# Mutations at the interface between a nanobody and FliT

The target is the flagellar protein FliT from the PVC group.

Target sequence: MSDQEIIAVLVKERERCRQLVQLYQSLRAARDQGALPDPEVLQTANRILTQVLTHIRDLPRKPSTSLDTEDNRQEARRLLREIGDLLERAIVAERETRERATPKPAPPAGAVMNRAMRMYAGT

Starting nanobody, numbered sequentially along the chain: EVQLVESGGGQVETGGSLRLSCQASGSISSIKIMAWFRQRPGKEREFVATISSGSGSATYGSSVKGRFTISRDNAKSTVYLQMNSLKPEDTAVYYCYAFGDYEQSWGQGTQVTVSS

A model of the two together, with the target as the first chain:
């Protein structure tokens, strides 16, 4: 795998990290409106996270130190720093969504029957 | 460079609990996240849990949410995975992971076996 192919993998994984941030932000937006996280969106986010970390792990050389030129090593370091920042941002976004969720009390049996928002939310 | 050493794997009955540990050493100040992954026999690697080094925020895989808890002890440079209500499908090699500014590190893995 050439330096350029390795850099192309990092560029692709940076884009996947941007997608991951967007997915967690969409879960946050839904929760701010009283919805439960969509299980398919959450599973997609978990799959993307796993793919990013696995694809970087499976690179045949350490991009930060073992690429052929200093210019390529510096580009790889920049991409890896951006990926790390995006990963941390994604984790913080998901936590903020969970912490900001509007808890809806379960309706008591035989009391208020308006569970529409809460029914789709579950616990 | 960051080195990761897992411990705490073993055998446990269904419904039981285990606590995994991962101690980090080396350039640990560069670590942005730490995580646990697992690989069941013949399956792809699966995300289990991650924790941010900065904020301590945690995220969980859908199959373990509510049963597993990731935590950290900064004084020991150690991350834990508390696994409760274990099921046979939790049987896997569990890997510790760290991602920093320029580098990622994986541990060698620890086997967890959940018997019926």

All structures and binding effects here are computed estimates, unconfirmed by experiment.

## Y97F and Q104L

The first mutant alters two CDR3 residues of the starting baseline: Y97, which rests on target L53, and Q104, which rests on target I56. Together, Y97F and Q104L are predicted to be tolerated, with no clear change. Both contacts survive, and binder F97 also reaches target R57. The added hydrophobicity apparently brings little, and neither mutation is kept.

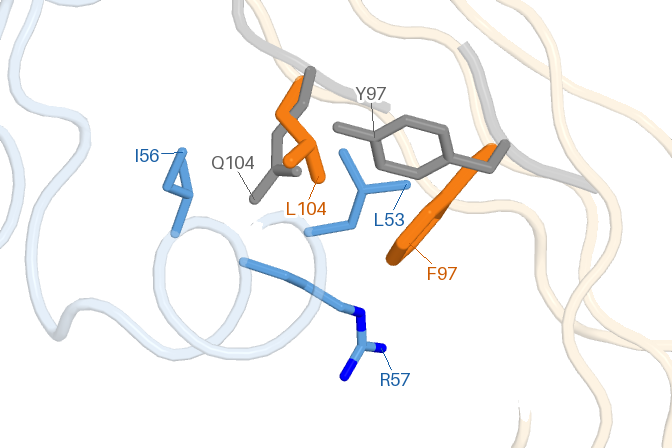
Y97F and Q104L beside target L53, I56 and R57, with old side chains in gray, new ones in orange and target residues in blue. In every panel, a dashed line is a polar contact in that particular model; some don't hold up in repeat predictions, and the text doesn't count them.

## S53Y and Y102R

Binder S53 only grazes target E88, whereas Y102 lies against target R77 and R81, hydrogen bonds to R81, and bonds through its backbone to S64. The pair S53Y and Y102R is predicted to be damaging and is dropped. Y53 stays marginal, and R102 retains only the backbone bond. An arginine probably suits two target arginines less well than an aromatic ring does.

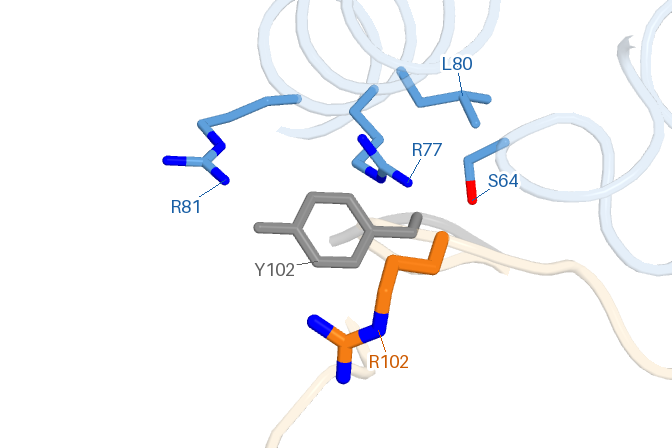
Y102R with target S64, R77, L80 and R81.

## I33A and S52N

I33A shortens a CDR1 side chain touching target L87 and I91, while S52N replaces a CDR2 hydrogen bond partner of target E88. This mutant is predicted to be severely damaging, and no reliable complex emerges. Lost hydrophobic contact or a poorly fitting asparagine could be responsible. The baseline stands.

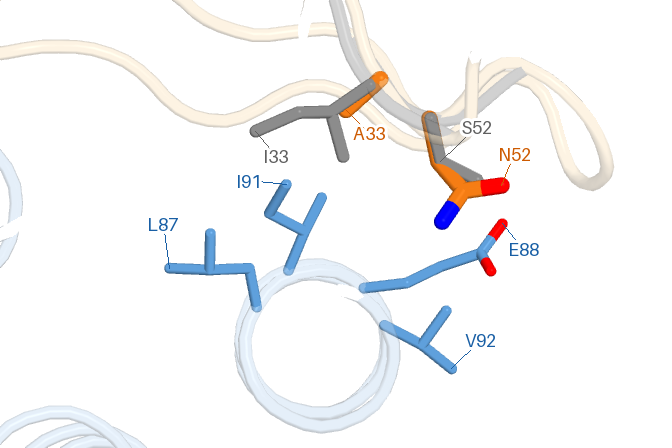
I33A and S52N, overlaid on the baseline pose, with target L87, E88, I91 and V92.

## I33W and D101W

Tryptophan replaces both binder I33, on target L87 and I91, and binder D101, which brushes target R77, L80 and R81. The combination is predicted to be strongly damaging and is discarded. The nanobody cannot be placed with confidence, so crowding by the large rings is only a conjecture.

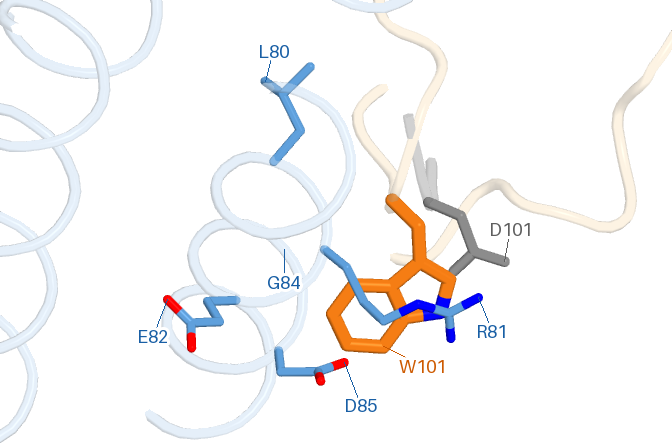
D101W, overlaid on the baseline pose, with target L80, R81, E82, G84 and D85.

## S53D and E103G

S53D puts an acid at a position skirting target E88, and E103G removes a salt bridge to target K62. A severely damaging effect is predicted, with no dependable binding mode, and the baseline is unchanged. Charge repulsion, the missing bridge and a more flexible CDR3 are all possible causes.

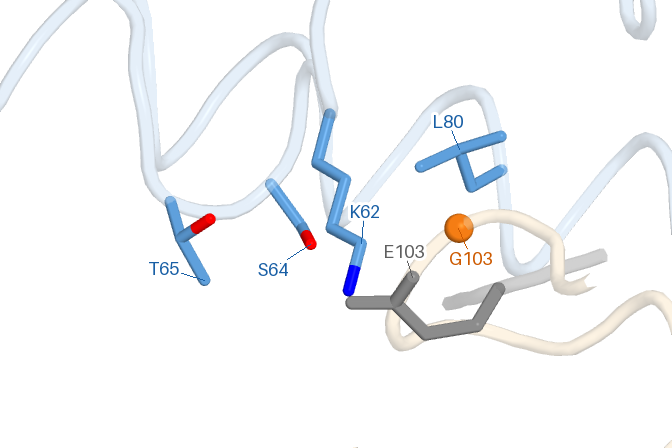
E103G with target K62, S64, T65 and L80.

## A58P and Y102H

Binder A58, at the fringe of target I91 and E94, becomes proline, and Y102, against target R77 and R81, becomes histidine. These mutations are predicted to be highly damaging and are set aside. The pose is uncertain, but proline may distort CDR2, and the smaller ring may cover the arginines poorly.

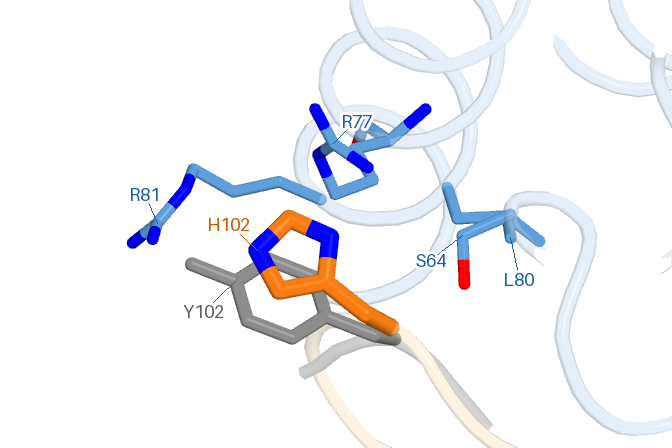
Y102H with target S64, R77, L80 and R81.

## S52N and D101E

S52N changes the serine bonded to target E88, while D101E lengthens an acid lying loosely near target R77, L80 and R81. The mutant is predicted to be strongly damaging, yields no trustworthy pose and is dropped. Both mutants containing N52 fare badly, which casts suspicion on asparagine without isolating it.

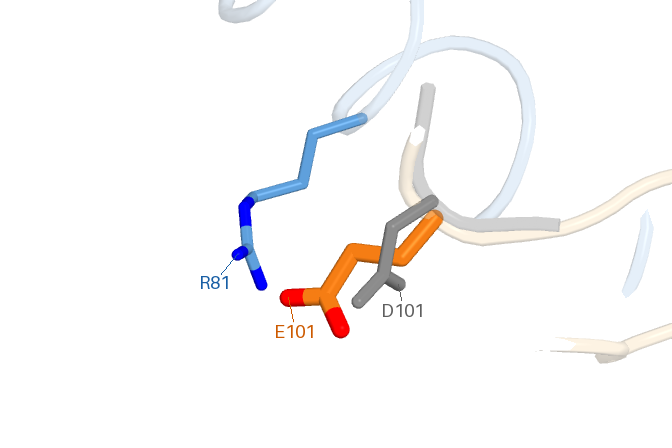
D101E, overlaid on the baseline pose, with target R81.

## S57A and F99L

Binder S57, against target I91, V92 and R95, becomes alanine. Binder F99, spanning target I56, L80, I83, G84 and L87, becomes leucine. The pair is predicted to be highly advantageous and forms the new baseline.

A57 keeps the same partly hydrophobic neighbors, which may suit its methyl group. L99 touches only target L80, and binder I33 and Y97 also lose packing. However, binder Q104 gains hydrogen bonds to the backbone of target loop residues L59, P60 and R61. The smaller leucine may let CDR3 settle against this loop, although the two mutations cannot be credited separately.

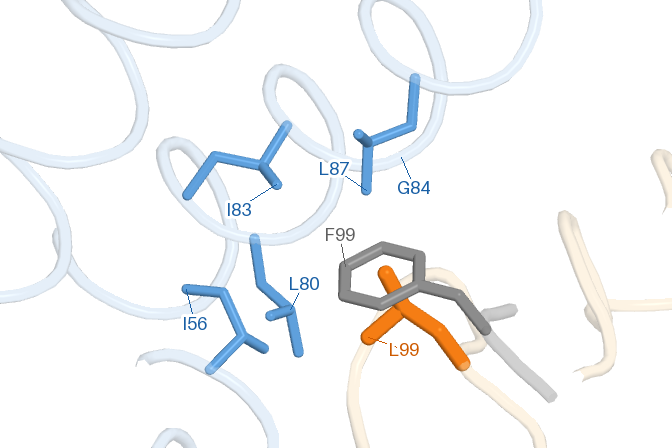
F99L with target I56, L80, I83, G84 and L87.

## K32R and E103I

In this baseline, binder K32 touches target G84 and E88 and forms a salt bridge with D85, while binder E103 leans on target K62. Introducing K32R and E103I is predicted to be damaging, so neither is retained. R32 preserves the bridge, but I103 leaves K62, and binder Q104 loses its bonds to target P60 and R61. A looser hold on the loop may explain the decline.

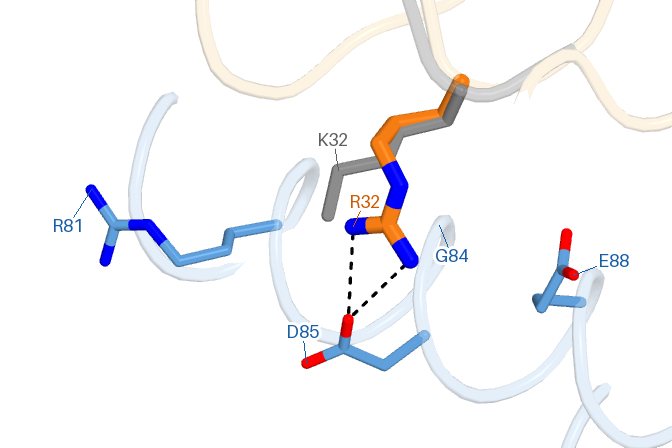
K32R with target R81, G84, D85 and E88.

## K32R and L99F

Here K32R, at the bridge to target D85, accompanies the return of phenylalanine in place of L99, which touches target L80. This is predicted to be damaging, and the baseline holds. R32 pairs with both target D85 and E88, and F99 recovers its broad packing, yet binder Q104 loses bonds to the backbone of target I56 and L59. Those bonds may outweigh the added contacts, though K32R could itself carry a cost.

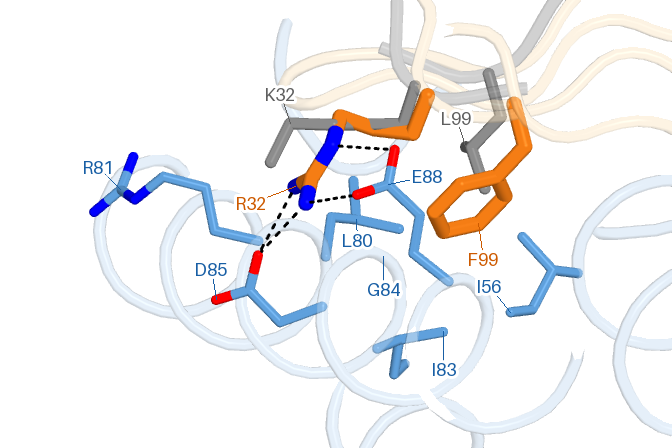
K32R and L99F with target I56, L80, R81, I83, G84, D85 and E88.

## S52V and G54R

Two CDR2 residues hydrogen bond to target E88, S52 through its side chain and G54 through its backbone. Replacing them with valine and arginine, respectively, is predicted to be advantageous, and both mutations join the baseline.

V52 lies against target E88 and I91, while R54 forms a salt bridge with E88. Binder I33 regains target L87, binder K32 bonds to the backbone of target R81, and binder T59 trades its bond with target E94 for contact with I91. The pair plausibly divides the work, with arginine meeting the charge and valine covering the adjacent nonpolar surface.

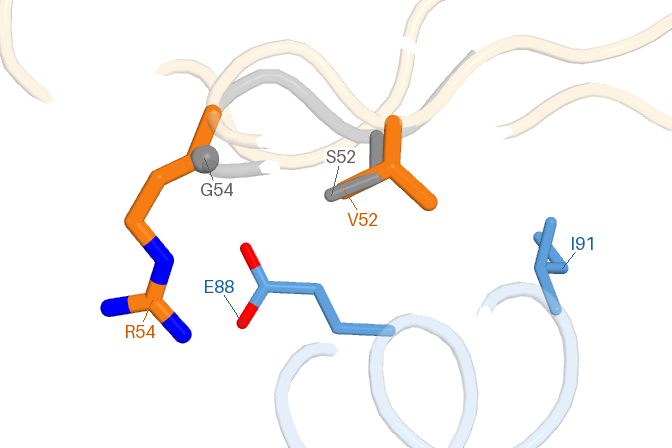
S52V and G54R with target E88 and I91.

## I33L and D101E

Binder I33 touches target L87, and D101 shares a backbone hydrogen bond with target R81. The conservative mutations I33L and D101E are predicted to be tolerated, performing much like the baseline, and are not adopted. L33 additionally reaches target L53, and E101 forms a salt bridge with target R81. These gains may be offset by contacts that binder K32 and Y102 lose around the same arginine.

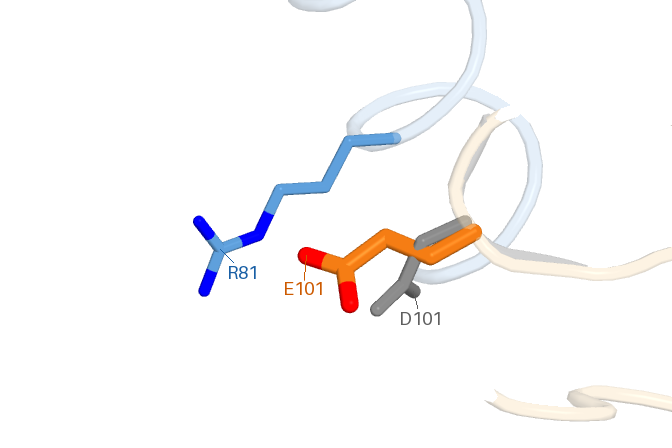
D101E with target R81.

## R54K and E103I

R54K changes the base paired with target E88, and E103I replaces the acid resting on target K62. The mutant is predicted to be severely damaging and is rejected. K54 scarcely reaches E88, and I103 has no stable partner. Positive charge alone may be insufficient at position 54, but the simultaneous loss at 103 prevents a firm assignment.

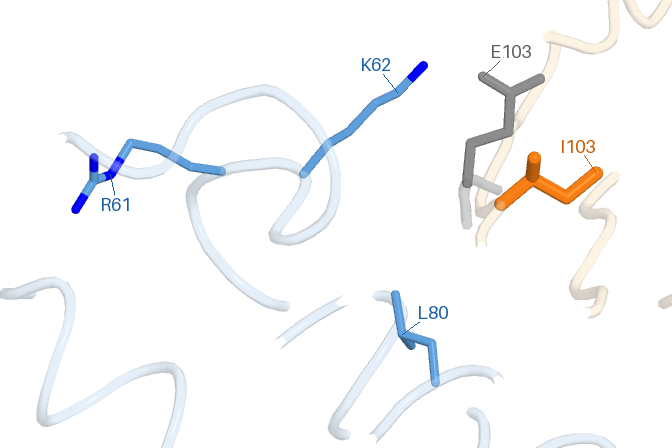
E103I with target R61, K62 and L80.

## V52S and A57S

Serine returns at binder V52, which covers target E88 and I91, and at A57, which meets target I91, V92 and R95. The double reversion is predicted to be damaging and is not kept. The serines hydrogen bond to target E88 and R95, but binder I33 and T59 lose contact with target L87 and I91, respectively. This helix face seems to reward nonpolar packing over extra hydrogen bonds.

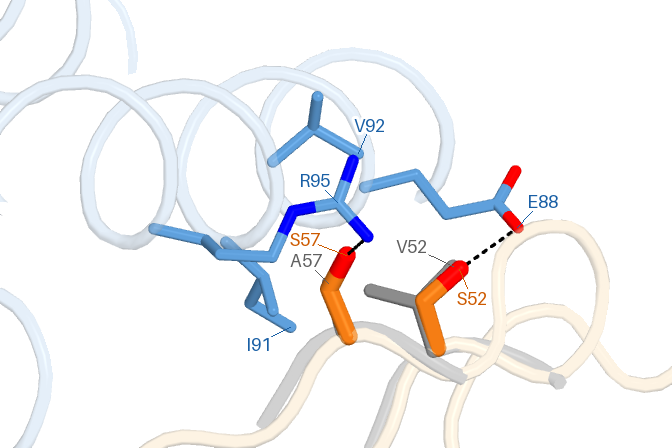
V52S and A57S with target E88, I91, V92 and R95.

## K32Y and Y97I

K32Y replaces the lysine bonded to target D85 and the R81 backbone, while Y97I removes a ring lying on target R57. Their joint effect is predicted to be strongly damaging, leaving the baseline in place. I97 still touches R57, and Y32 contacts target R81 and G84 but cannot form the salt bridge. That loss probably contributes, perhaps alongside reduced packing by binder F37, T50 and T59.

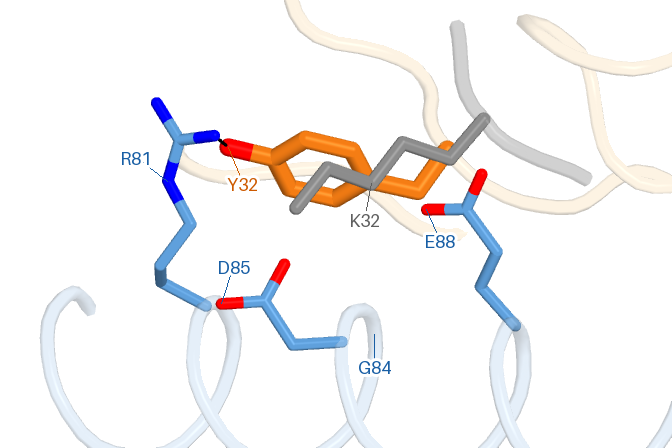
K32Y with target R81, G84, D85 and E88.

## R54S and E103D

Both mutations shorten binder side chains, R54S at the bridge to target E88 and E103D at the contact with target K62. The result is predicted to be damaging and is discarded. D103 keeps K62 and adds a hydrogen bond to target S64, whereas S54 hardly meets E88. The missing bridge is a likely cause, although several CDR3 contacts also disappear.

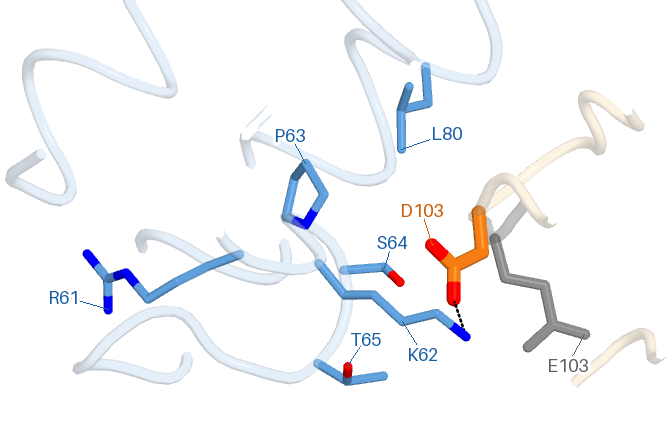
E103D with target R61, K62, P63, S64, T65 and L80.

## A58S and L99D

Binder A58, whose backbone bonds to target R98, becomes serine, and L99, on target L80, becomes aspartate. This pair is predicted to be highly damaging and is dropped. No reliable pose is available to explain why, but placing a carboxylate against a hydrophobic patch is probably costly.

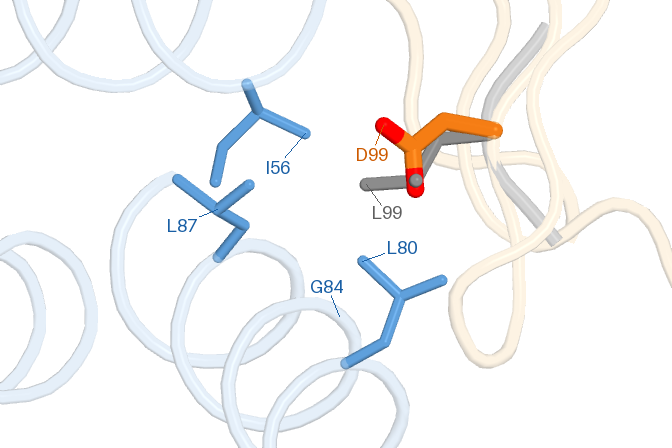
L99D, overlaid on the baseline pose, with target I56, L80, G84 and L87.

## V52S and Q104E

V52S removes the valine on target E88 and I91. Q104E alters the glutamine that bonds to the backbone of target I56, L59, P60 and R61. The mutations are predicted to be severely damaging, and neither is retained. S52 bonds to E88 again, while E104 shifts to target K62, P63 and S64. Glutamate lacks the amide that donates hydrogen bonds to backbone carbonyls, which likely explains the lost network, though V52S may share the cost.

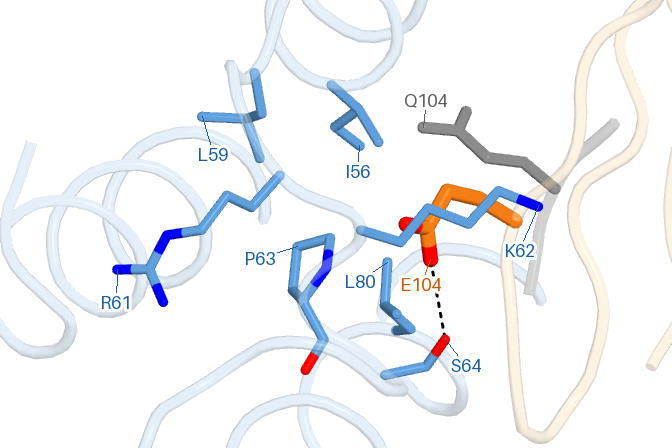
Q104E with target I56, L59, R61, K62, P63, S64 and L80.

## The design with S52V, G54R, S57A and F99L

The best design overall carries these four mutations, which together are predicted to be highly advantageous relative to the start.

Final sequence: EVQLVESGGGQVETGGSLRLSCQASGSISSIKIMAWFRQRPGKEREFVATIVSRSGAATYGSSVKGRFTISRDNAKSTVYLQMNSLKPEDTAVYYCYALGDYEQSWGQGTQVTVSS

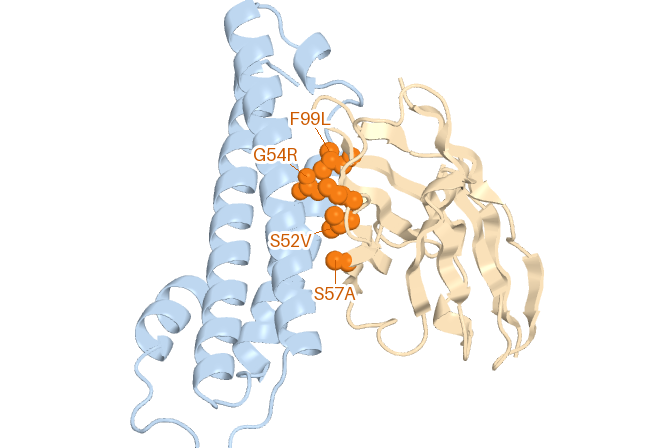
The whole final complex, with the target in pale blue, the binder in pale orange and the mutated side chains as orange spheres.

Along the target helix bearing D85, E88 and I91, the predictions favor basic side chains facing the acids, as with binder K32 and R54, and compact nonpolar ones facing the hydrophobic surface: V52, A57 and isoleucine or leucine at 33. In CDR3, they favor leucine at 99 against target L80, tyrosine at 102 against target R77 and R81, and glutamate at 103 beside target K62. Binder position 104 accepts leucine in the starting context, but glutamine appears valuable once it engages the target loop backbone.

Because every mutant changes two positions, these preferences remain inferences. The predictions argue against removing the salt bridges at binder positions 32 and 54, placing acids at 99 or 104, using asparagine at 52, or greatly changing the size of residue 33. They also disfavor extra packing that comes at the expense of hydrogen bonds to the target loop.